# Tuning a nanobody against a DUF488 family protein

The target is a DUF488 family protein from Bacillota: MDLRIGRVYRDEPAPPGAYRVLVDRLWPRGIRKEDAPWDAWWKDLTPSDALRRWYHQDPEGRWDGFRRRYREELDALGDEVTAPALAACRRYGTVVLLTAARNPDRSHVPVLRQWLIERLGEAAGA

The starting nanobody, numbered sequentially along its chain: QVQLQESGGGLVQPGGSLRLSCAASGLTGIIDSMSWYRQAPGKERELVATTIGIRGRTQYADSVKGRFTISRDNAKNTVSLQMNSLKPEDTAVYYCNLFLIEGSGARDYWGQGTQVTVSS

Structure prediction before any mutation:
């Protein structure tokens, strides 16, 4: 399983057949619908609006709390929301998690990536 | 409940053309991809062409690039494969495949297959 992180505004190299997904809650600025570089939008796997607003009140002081609370939100999601994403990961093998964030490594996306790895590792171990 | 109805196979001379069609009905979810696979005698089933995701991004096996064209009609839940410049090595049973996103996961569905024979 190969889970990659990329920016929507960059031509990140990926193998042919890689499944590209938008993992931002908001549609990225400047991207027309017909030009979107993704195959699916996993909006419901993103941090809630309330958590995003809370975090942005004090990003430096709330970073650790943001990651913890976002993980809690992911853990609370039901199978109706999470199972299709996990099934896509298994079917396509390489998934690129796309974000508009200027620094993806300091965004929610690494938390989501790690959460996916853990859930896929549990299924692969079975 | 989910049914795939394939059509368009047959016998054709080398250099000829065929158009395969597959219509999906009884859907219990959202179509993620529709694809054509083929299996020749004594060989494993292989992907020929696919349409992926909400934009219907296409991919083709190298052996058919430039000769085959896949298209999907989302309003009718139908996928077609236009096959031009057919060769004896294209002889196979062609299968329609549907990857359907359902409430508790996602699942592949397969048609019964349609024979394509290219005889010299």
């Amino acid at each position: 399983m190969d889970l990659r992180i990329g920016r929507v505004y960059r031509d990140e190299p990926a193998p042919p057949g890689a499944y590209r997904v938008l993992v931002d809650r908001l549609w990225p600025r400047g991207i027309r619908k017909e030009d979107a570089p993704w195959d699916a939008w996993w909006k419901d796997l993103t941090p809630s609006d309330a958590l995003r607003r809370w975090y942005h009140q004090d990003p430096e002081g709330r970073w650790d709390g943001f990651r913890r609370r976002y993980r809690e939100e992911l853990d609370a999601l039901g199978d109706e929301v999470t199972a299709p994403a996990l099934a896509a990961c298994r079917r396509y093998g390489t998934v690129v998690l796309l974000t508009a964030a200027r620094n993806p490594d300091r965004s929610h996306v690494p938390v989501l990536r790690q959460w996916l790895i853990e859930r896929l590792g549990e299924a692969a171990g079975a | 409940q989910v049914q795939l109805q394939e059509s368009g196979g047959g016998l054709v001379q080398p250099g000829g053309s065929l158009r395969l069609s597959c219509a999906a009905s009884g859907l219990t979810g959202i179509i993620d991809s529709m694809s054509w696979y083929r299996q020749a005698p004594g060989k494993e089933r292989e992907l020929v062409a696919t349409t992926i995701g909400i934009r219907g991004r296409t991919q083709y096996a190298d052996s058919v690039k430039g000769r085959f064209t896949i298209s999907r009609d989302n309003a009718k839940n139908t996928v077609s494969l236009q096959m031009n410049s057919l060769k004896p090595e294209d002889t196979a049973v062609y299968y329609c495949n549907l990857f359907l996103i359902e409430g508790s996961g996602a699942r592949d569905y397969w048609g019964q297959g349609t024979q394509v024979t290219v005889s010299s």

All structures and binding outcomes here are computed predictions, with no experiments behind them.

## Mutant 1: S104E

S104E is predicted to render the nanobody neither more nor less potent at binding the target. Ser104, in the CDR3 loop, only brushes the target's helical Ala83, and glutamate does the same. The new charge finds no partner, which probably explains the indifference. The starting design remains the baseline, our best design so far.

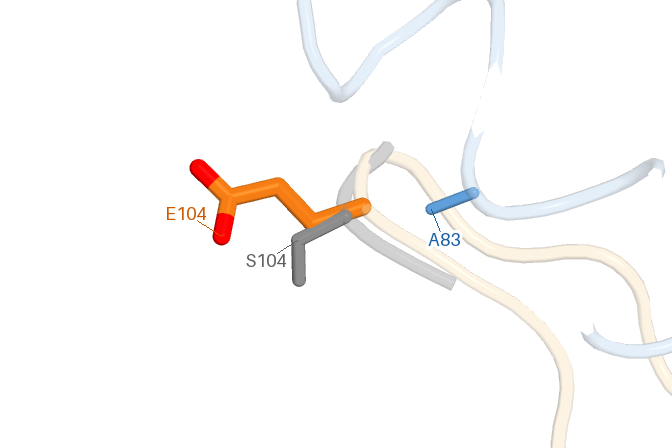
S104E near the target's Ala83, with the old side chain in gray, the new one in orange and target residues in blue. In every panel, a dashed line is a polar contact in that particular model; the text follows the consensus of the predictions, so the two can differ.

## Mutant 2: D32I

Following D32I, the modelled complex is far less stable. Asp32 in CDR1 hydrogen-bonds to the target's Tyr19, on a strand, and Tyr92, on a helix. With isoleucine, the nanobody cannot be placed reliably. A carboxylate is a good acceptor for tyrosine hydroxyls, and a hydrocarbon side chain presumably leaves them unsatisfied. We keep Asp32.

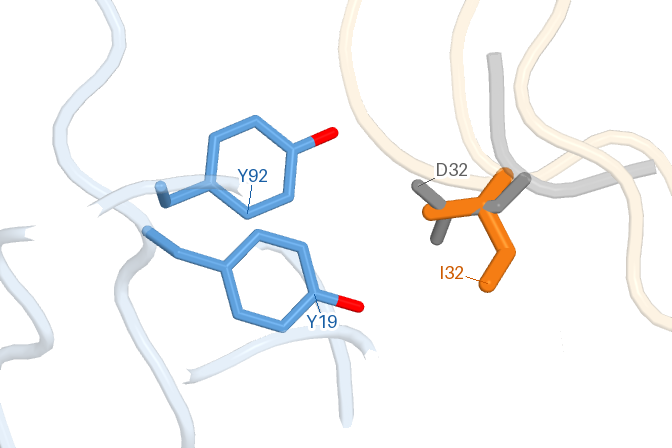
D32I beside the target's Tyr19 and Tyr92.

## Mutant 3: F99I

The predicted outcome of F99I is a sharply destabilized complex. Phe99 in CDR3 lies against the target's Arg91 and Tyr92, whereas the mutant has no convincing binding mode. Isoleucine is also hydrophobic, so the likely problem is shape: a short, branched chain cannot offer the broad face of a ring. Phe99 stays.

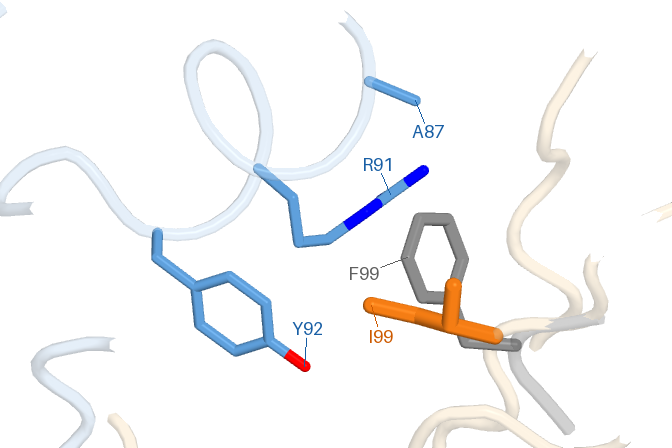
F99I with the target's Ala87, Arg91 and Tyr92.

## Mutant 4: R55L/D108W

R55L/D108W is expected to make the nanobody a much weaker binder. Arg55 in CDR2 hydrogen-bonds to the backbone of the target's Lys33, Glu34 and Ala36, while Asp108 in CDR3 forms a salt bridge with the target's Arg91. Neither replacement can reproduce these polar interactions, and no trustworthy complex emerges. Either substitution could be responsible, and both are dropped.

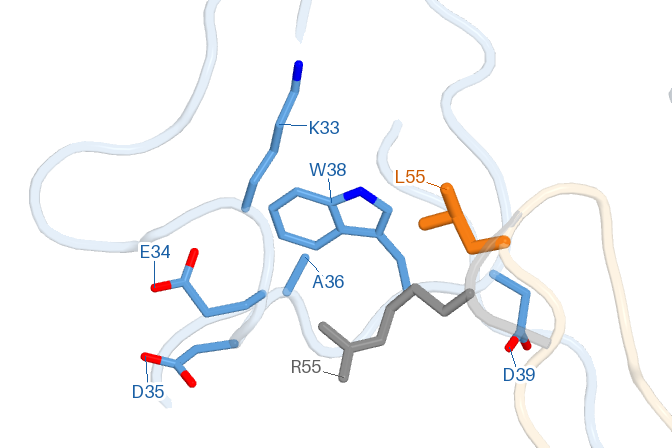
R55L near the target's Lys33, Glu34 and Ala36.

## Mutant 5: F99Y

With F99Y, the complex is predicted to be less stable. The nanobody's new tyrosine still rests on the target's Arg91 and adds a hydrogen bond to the backbone of Ala87, but it loses the packing against Tyr92. Accommodating the hydroxyl may pull the ring out of its best position, costing more than the bond returns. The baseline is unchanged.

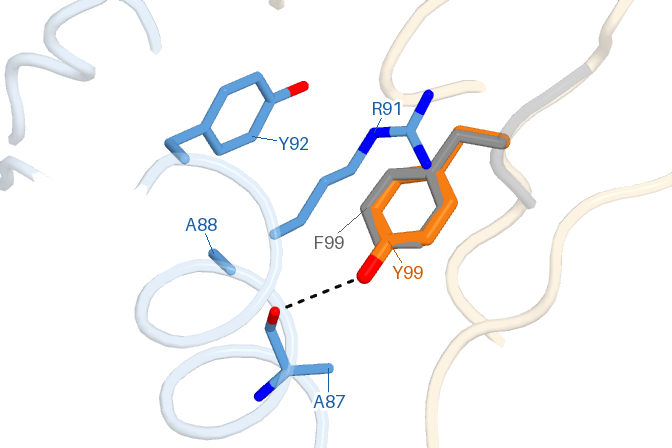
F99Y among the target's Ala87, Ala88, Arg91 and Tyr92.

## Mutant 6: Q59F/S104G

The computed effect of Q59F/S104G is to stabilize the complex. Gln59 in CDR2 only grazes the target's loop residues Pro16 and Gly17, while phenylalanine packs against them. The nanobody's Arg57 also gains a hydrogen bond to the Pro16 backbone. Gly104 in CDR3 makes only glancing contact with the target's Asp79, Glu80 and Ala83.

Nonpolar packing on a proline is a plausible source of the gain, but the substitutions are not tested separately. Both enter the new baseline.

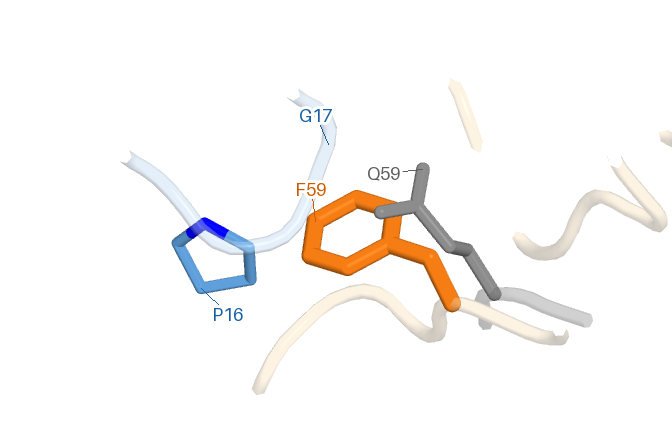
Q59F beside the target's Pro16 and Gly17.

## Mutant 7: I54W

I54W renders the nanobody more potent at binding the target, according to the prediction. Ile54 in CDR2 contributes a backbone-to-backbone hydrogen bond with the target's Asp39. Tryptophan keeps it, adds another to the Trp38 backbone, and spreads across the target's Trp27, Lys33, Ala36 and Asp39. The nanobody's neighboring Arg55 also settles against Ala36.

The large indole seems to cover a surface that isoleucine leaves unused. Trp54 joins the baseline.

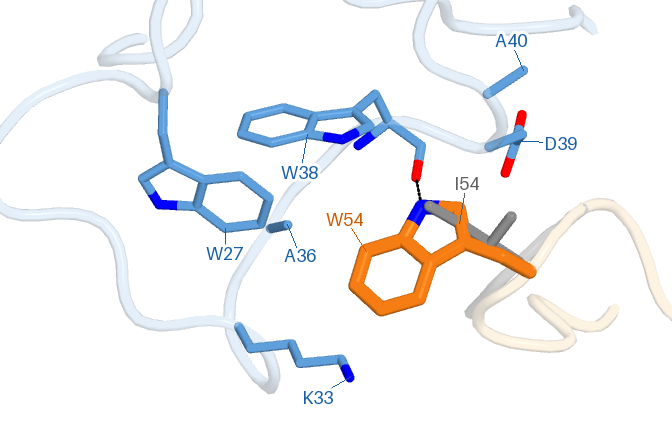
I54W with the target's Trp27, Lys33, Ala36, Trp38 and Asp39.

## Mutant 8: I52N

After I52N, the predicted complex is much less stable. Ile52 in CDR2 nestles against the target's Tyr19, Asp39 and Tyr92, and with asparagine the docking becomes uncertain. The two side chains are similar in size, but a polar amide is probably a poor fit against the tyrosine rings. We retain Ile52.

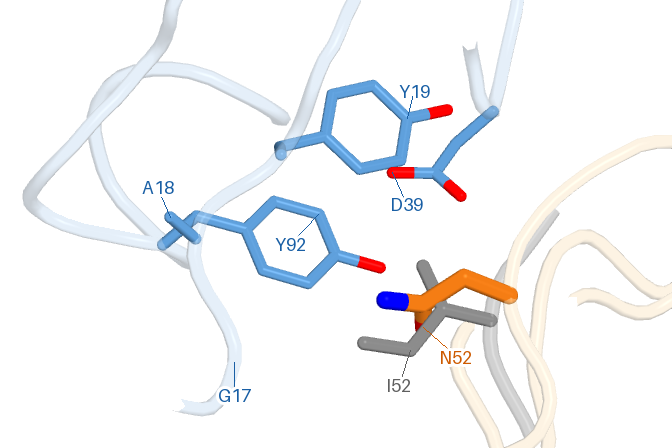
I52N among the target's Tyr19, Asp39 and Tyr92.

## Mutant 9: F59V

The predicted result of F59V is a stabilized complex. The nanobody's Val59 packs against the target's Pro16 and Gly17, just as phenylalanine does, so the contacts do not explain the gain. Evidently this patch does not need a large ring. Val59 is carried into the baseline.

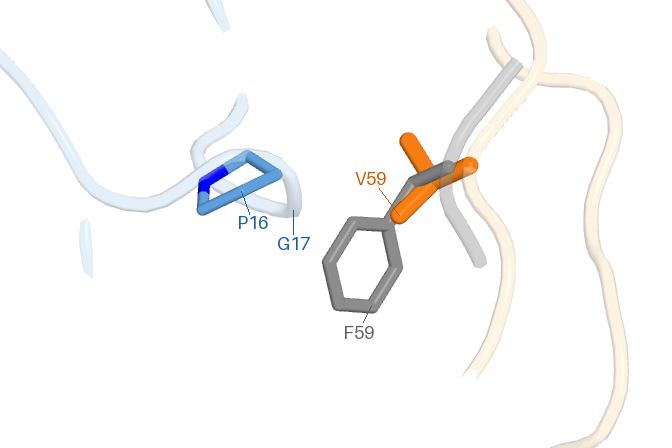
F59V beside the target's Pro16 and Gly17.

## Mutant 10: E102I

E102I leaves the nanobody's predicted potency about where it was. Either side chain at this CDR3 position merely skims the target's Pro84. Elsewhere, the nanobody's Arg55 trades its hydrogen bond to the target's Ala36 backbone for bonds to the Lys33 and Glu34 backbone, and leans on Glu34. That rearrangement brings no clear benefit, and Glu102 stays.

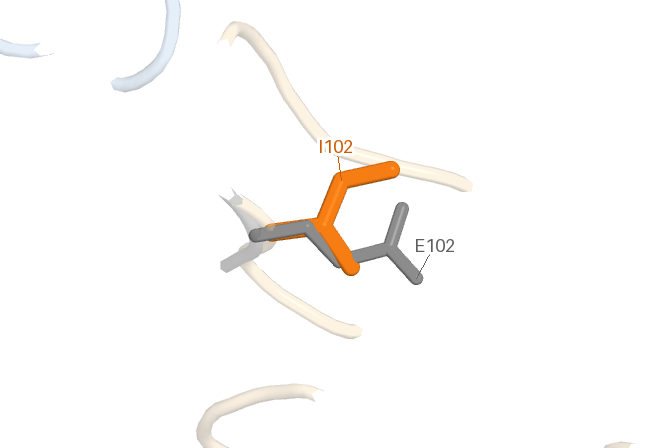
E102I, with no target residue close enough to be drawn.

## Mutant 11: G105S

Following G105S, the modelled complex is about equally stable. Glycine and serine both make only light contact with the target's Ala83 and Pro84. There seems to be room for a small side chain at this CDR3 position, but nothing for its hydroxyl to do. The baseline keeps Gly105.

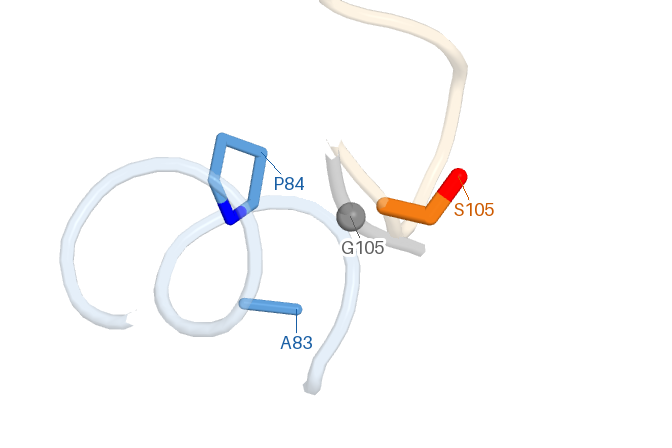
G105S near the target's Ala83 and Pro84.

## Mutant 12: F99L

The expected outcome of F99L is a strongly destabilized complex. In the current baseline, the nanobody's Phe99 packs against the target's Ala87, Ala88, Arg91 and Tyr92. Leucine holds on to Arg91 and Tyr92 but loses the alanines. The nanobody's Trp54 also stops packing against the target's Trp27 and Trp38, as does its Asp108 against Arg91.

Together with the isoleucine and tyrosine results, this suggests that the site needs a flat ring with no polar tip. Phe99 remains.

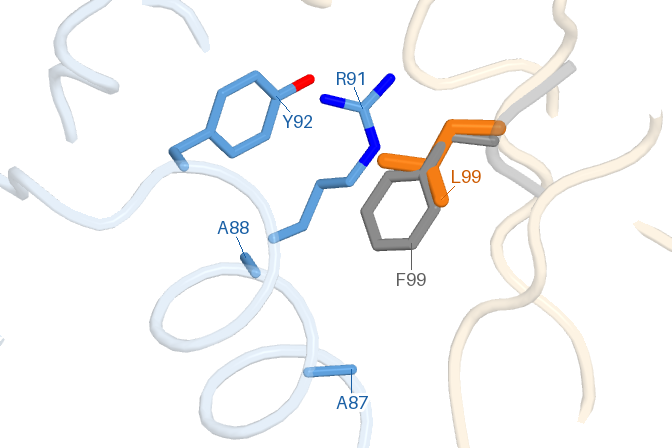
F99L among the target's Ala87, Ala88, Arg91 and Tyr92.

## Mutant 13: W54Y/G105I

W54Y/G105I is predicted to render the nanobody far less potent. Tyr54 keeps its grip on the target's Asp39 and hydrogen-bonds to the Lys33 backbone, but gives up tryptophan's packing on Trp27, Lys33, Ala36 and Trp38, along with the bond to Trp38. In CDR3, Ile105 makes no lasting contact with the target.

The smaller ring probably covers too little surface, although a bulky residue replacing glycine could also disturb CDR3. Neither substitution is kept.

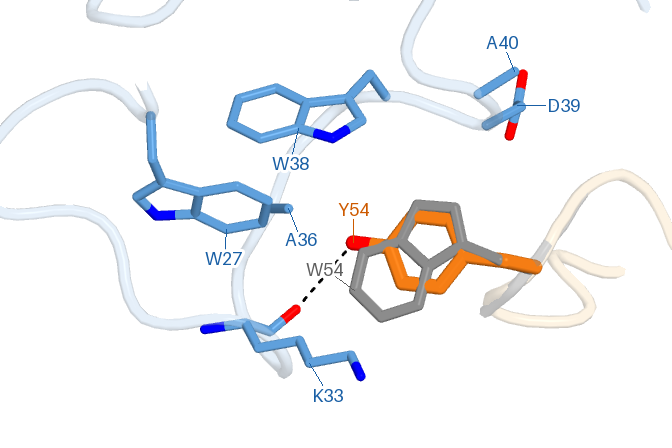
W54Y with the target's Trp27, Lys33, Ala36, Trp38 and Asp39.

## Mutant 14: G53L

With G53L, the computed complex is far less stable. Gly53 in CDR2 only brushes the target's Asp39, and leucine makes no consistent contact. The damage appears in its neighbors: Ile52 comes away from the target's Tyr92, while Trp54 loses its packing on Ala36 and its backbone bond to Asp39.

Glycine may permit a loop shape or close approach that leucine prevents, so a residue can matter while hardly touching the target. Gly53 stays.

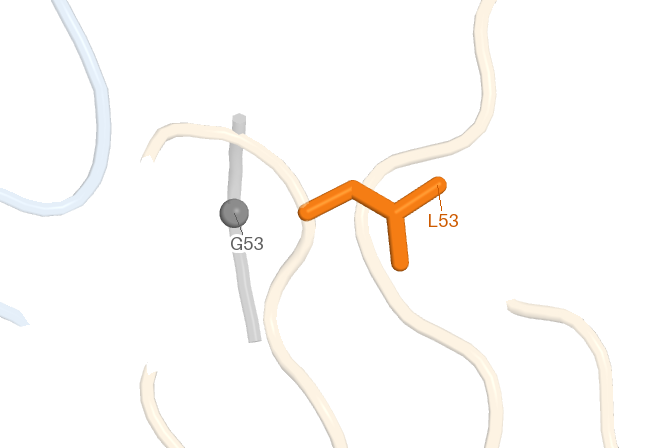
G53L, with the old binder laid onto the new pose and no target residue close enough to be drawn.

## Mutant 15: R57Y/V59F

The predicted effect of R57Y/V59F is to destabilize the complex severely. Arg57 in CDR2 forms a salt bridge with the target's Asp39 and hydrogen-bonds to the backbone of Pro16 and Ala18, despite the like charge of the target's Arg20 nearby. The double mutant has no dependable placement.

V59F simply restores mutant 7, which docks well, so R57Y is the likely cause. Tyrosine lacks both the charge and the spread of hydrogen-bond donors that arginine offers. The baseline stands.

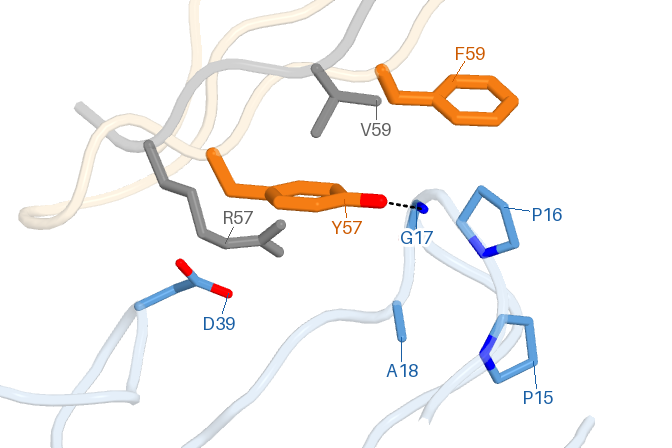
R57Y/V59F near the target's Pro16, Gly17, Ala18 and Asp39.

## Mutant 16: V59I/A106E

V59I/A106E makes the nanobody much less potent in the prediction. Ile59 packs against the target's Pro16 and Gly17 as valine does. In CDR3, Ala106 lightly touches the target's Pro84 and Ala87, while glutamate has no steady contact. The nanobody also loses the packing of Trp54 on the target's Trp38 and of Asp108 on Arg91.

A charge beside a nonpolar stretch of helix may be the problem, but this pair cannot separate the two effects. Both are dropped.

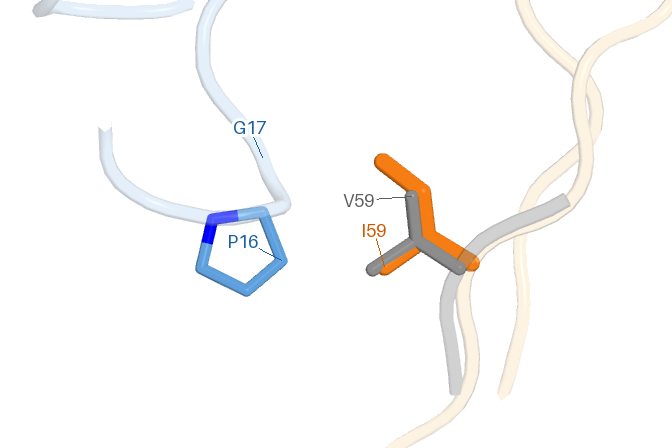
V59I beside the target's Pro16 and Gly17.

## What the predictions favor

The best design is mutant 9, which carries I54W/Q59V/S104G relative to the start. It is predicted to bind far better than the original, with a confidently modelled interface.

Final sequence: QVQLQESGGGLVQPGGSLRLSCAASGLTGIIDSMSWYRQAPGKERELVATTIGWRGRTVYADSVKGRFTISRDNAKNTVSLQMNSLKPEDTAVYYCNLFLIEGGGARDYWGQGTQVTVSS

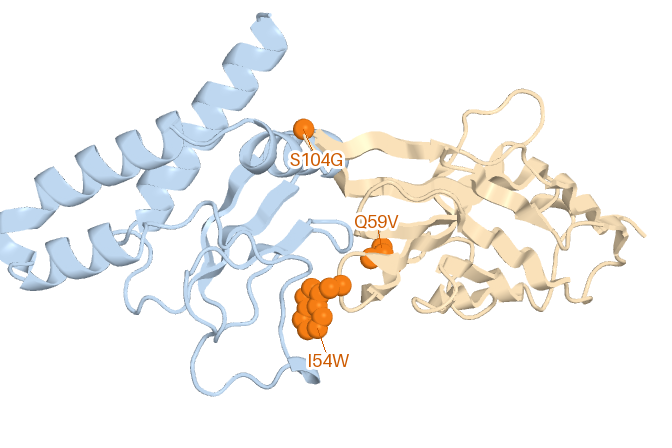
The final complex, with the target in pale blue, the nanobody in pale orange and the side chains that differ from the start as orange spheres.

Around the target's Tyr19 and Tyr92, the predictions favor hydrogen bonds from the nanobody's Asp32 and Ser33, with nonpolar packing from Ile52. Along the helix bearing Arg91, they favor phenylalanine at nanobody position 99 over every alternative tried. It is supported by Asn97 and Asp108, which engage Arg91, and by Ile101 against the target's Pro84.

In CDR2, the preferred arrangement is a glycine at 53, a broad tryptophan at 54 beside the target's Trp27 and Trp38, and a compact valine at 59 against Pro16. Arg57 supplies the positive charge for the target's Asp39, and Arg55 bonds to the target's backbone, though it is never tested alone.

The CDR3 positions 102, 104 and 105 tolerate the single substitutions tried, without a predicted gain. The things to avoid are stripping the charge from Asp32 or Arg57, making position 52 polar, adding bulk at 53 and altering the ring at 99. Bulk at 105 and charge at 106 also deserve caution, although the evidence for each comes only from a double mutant.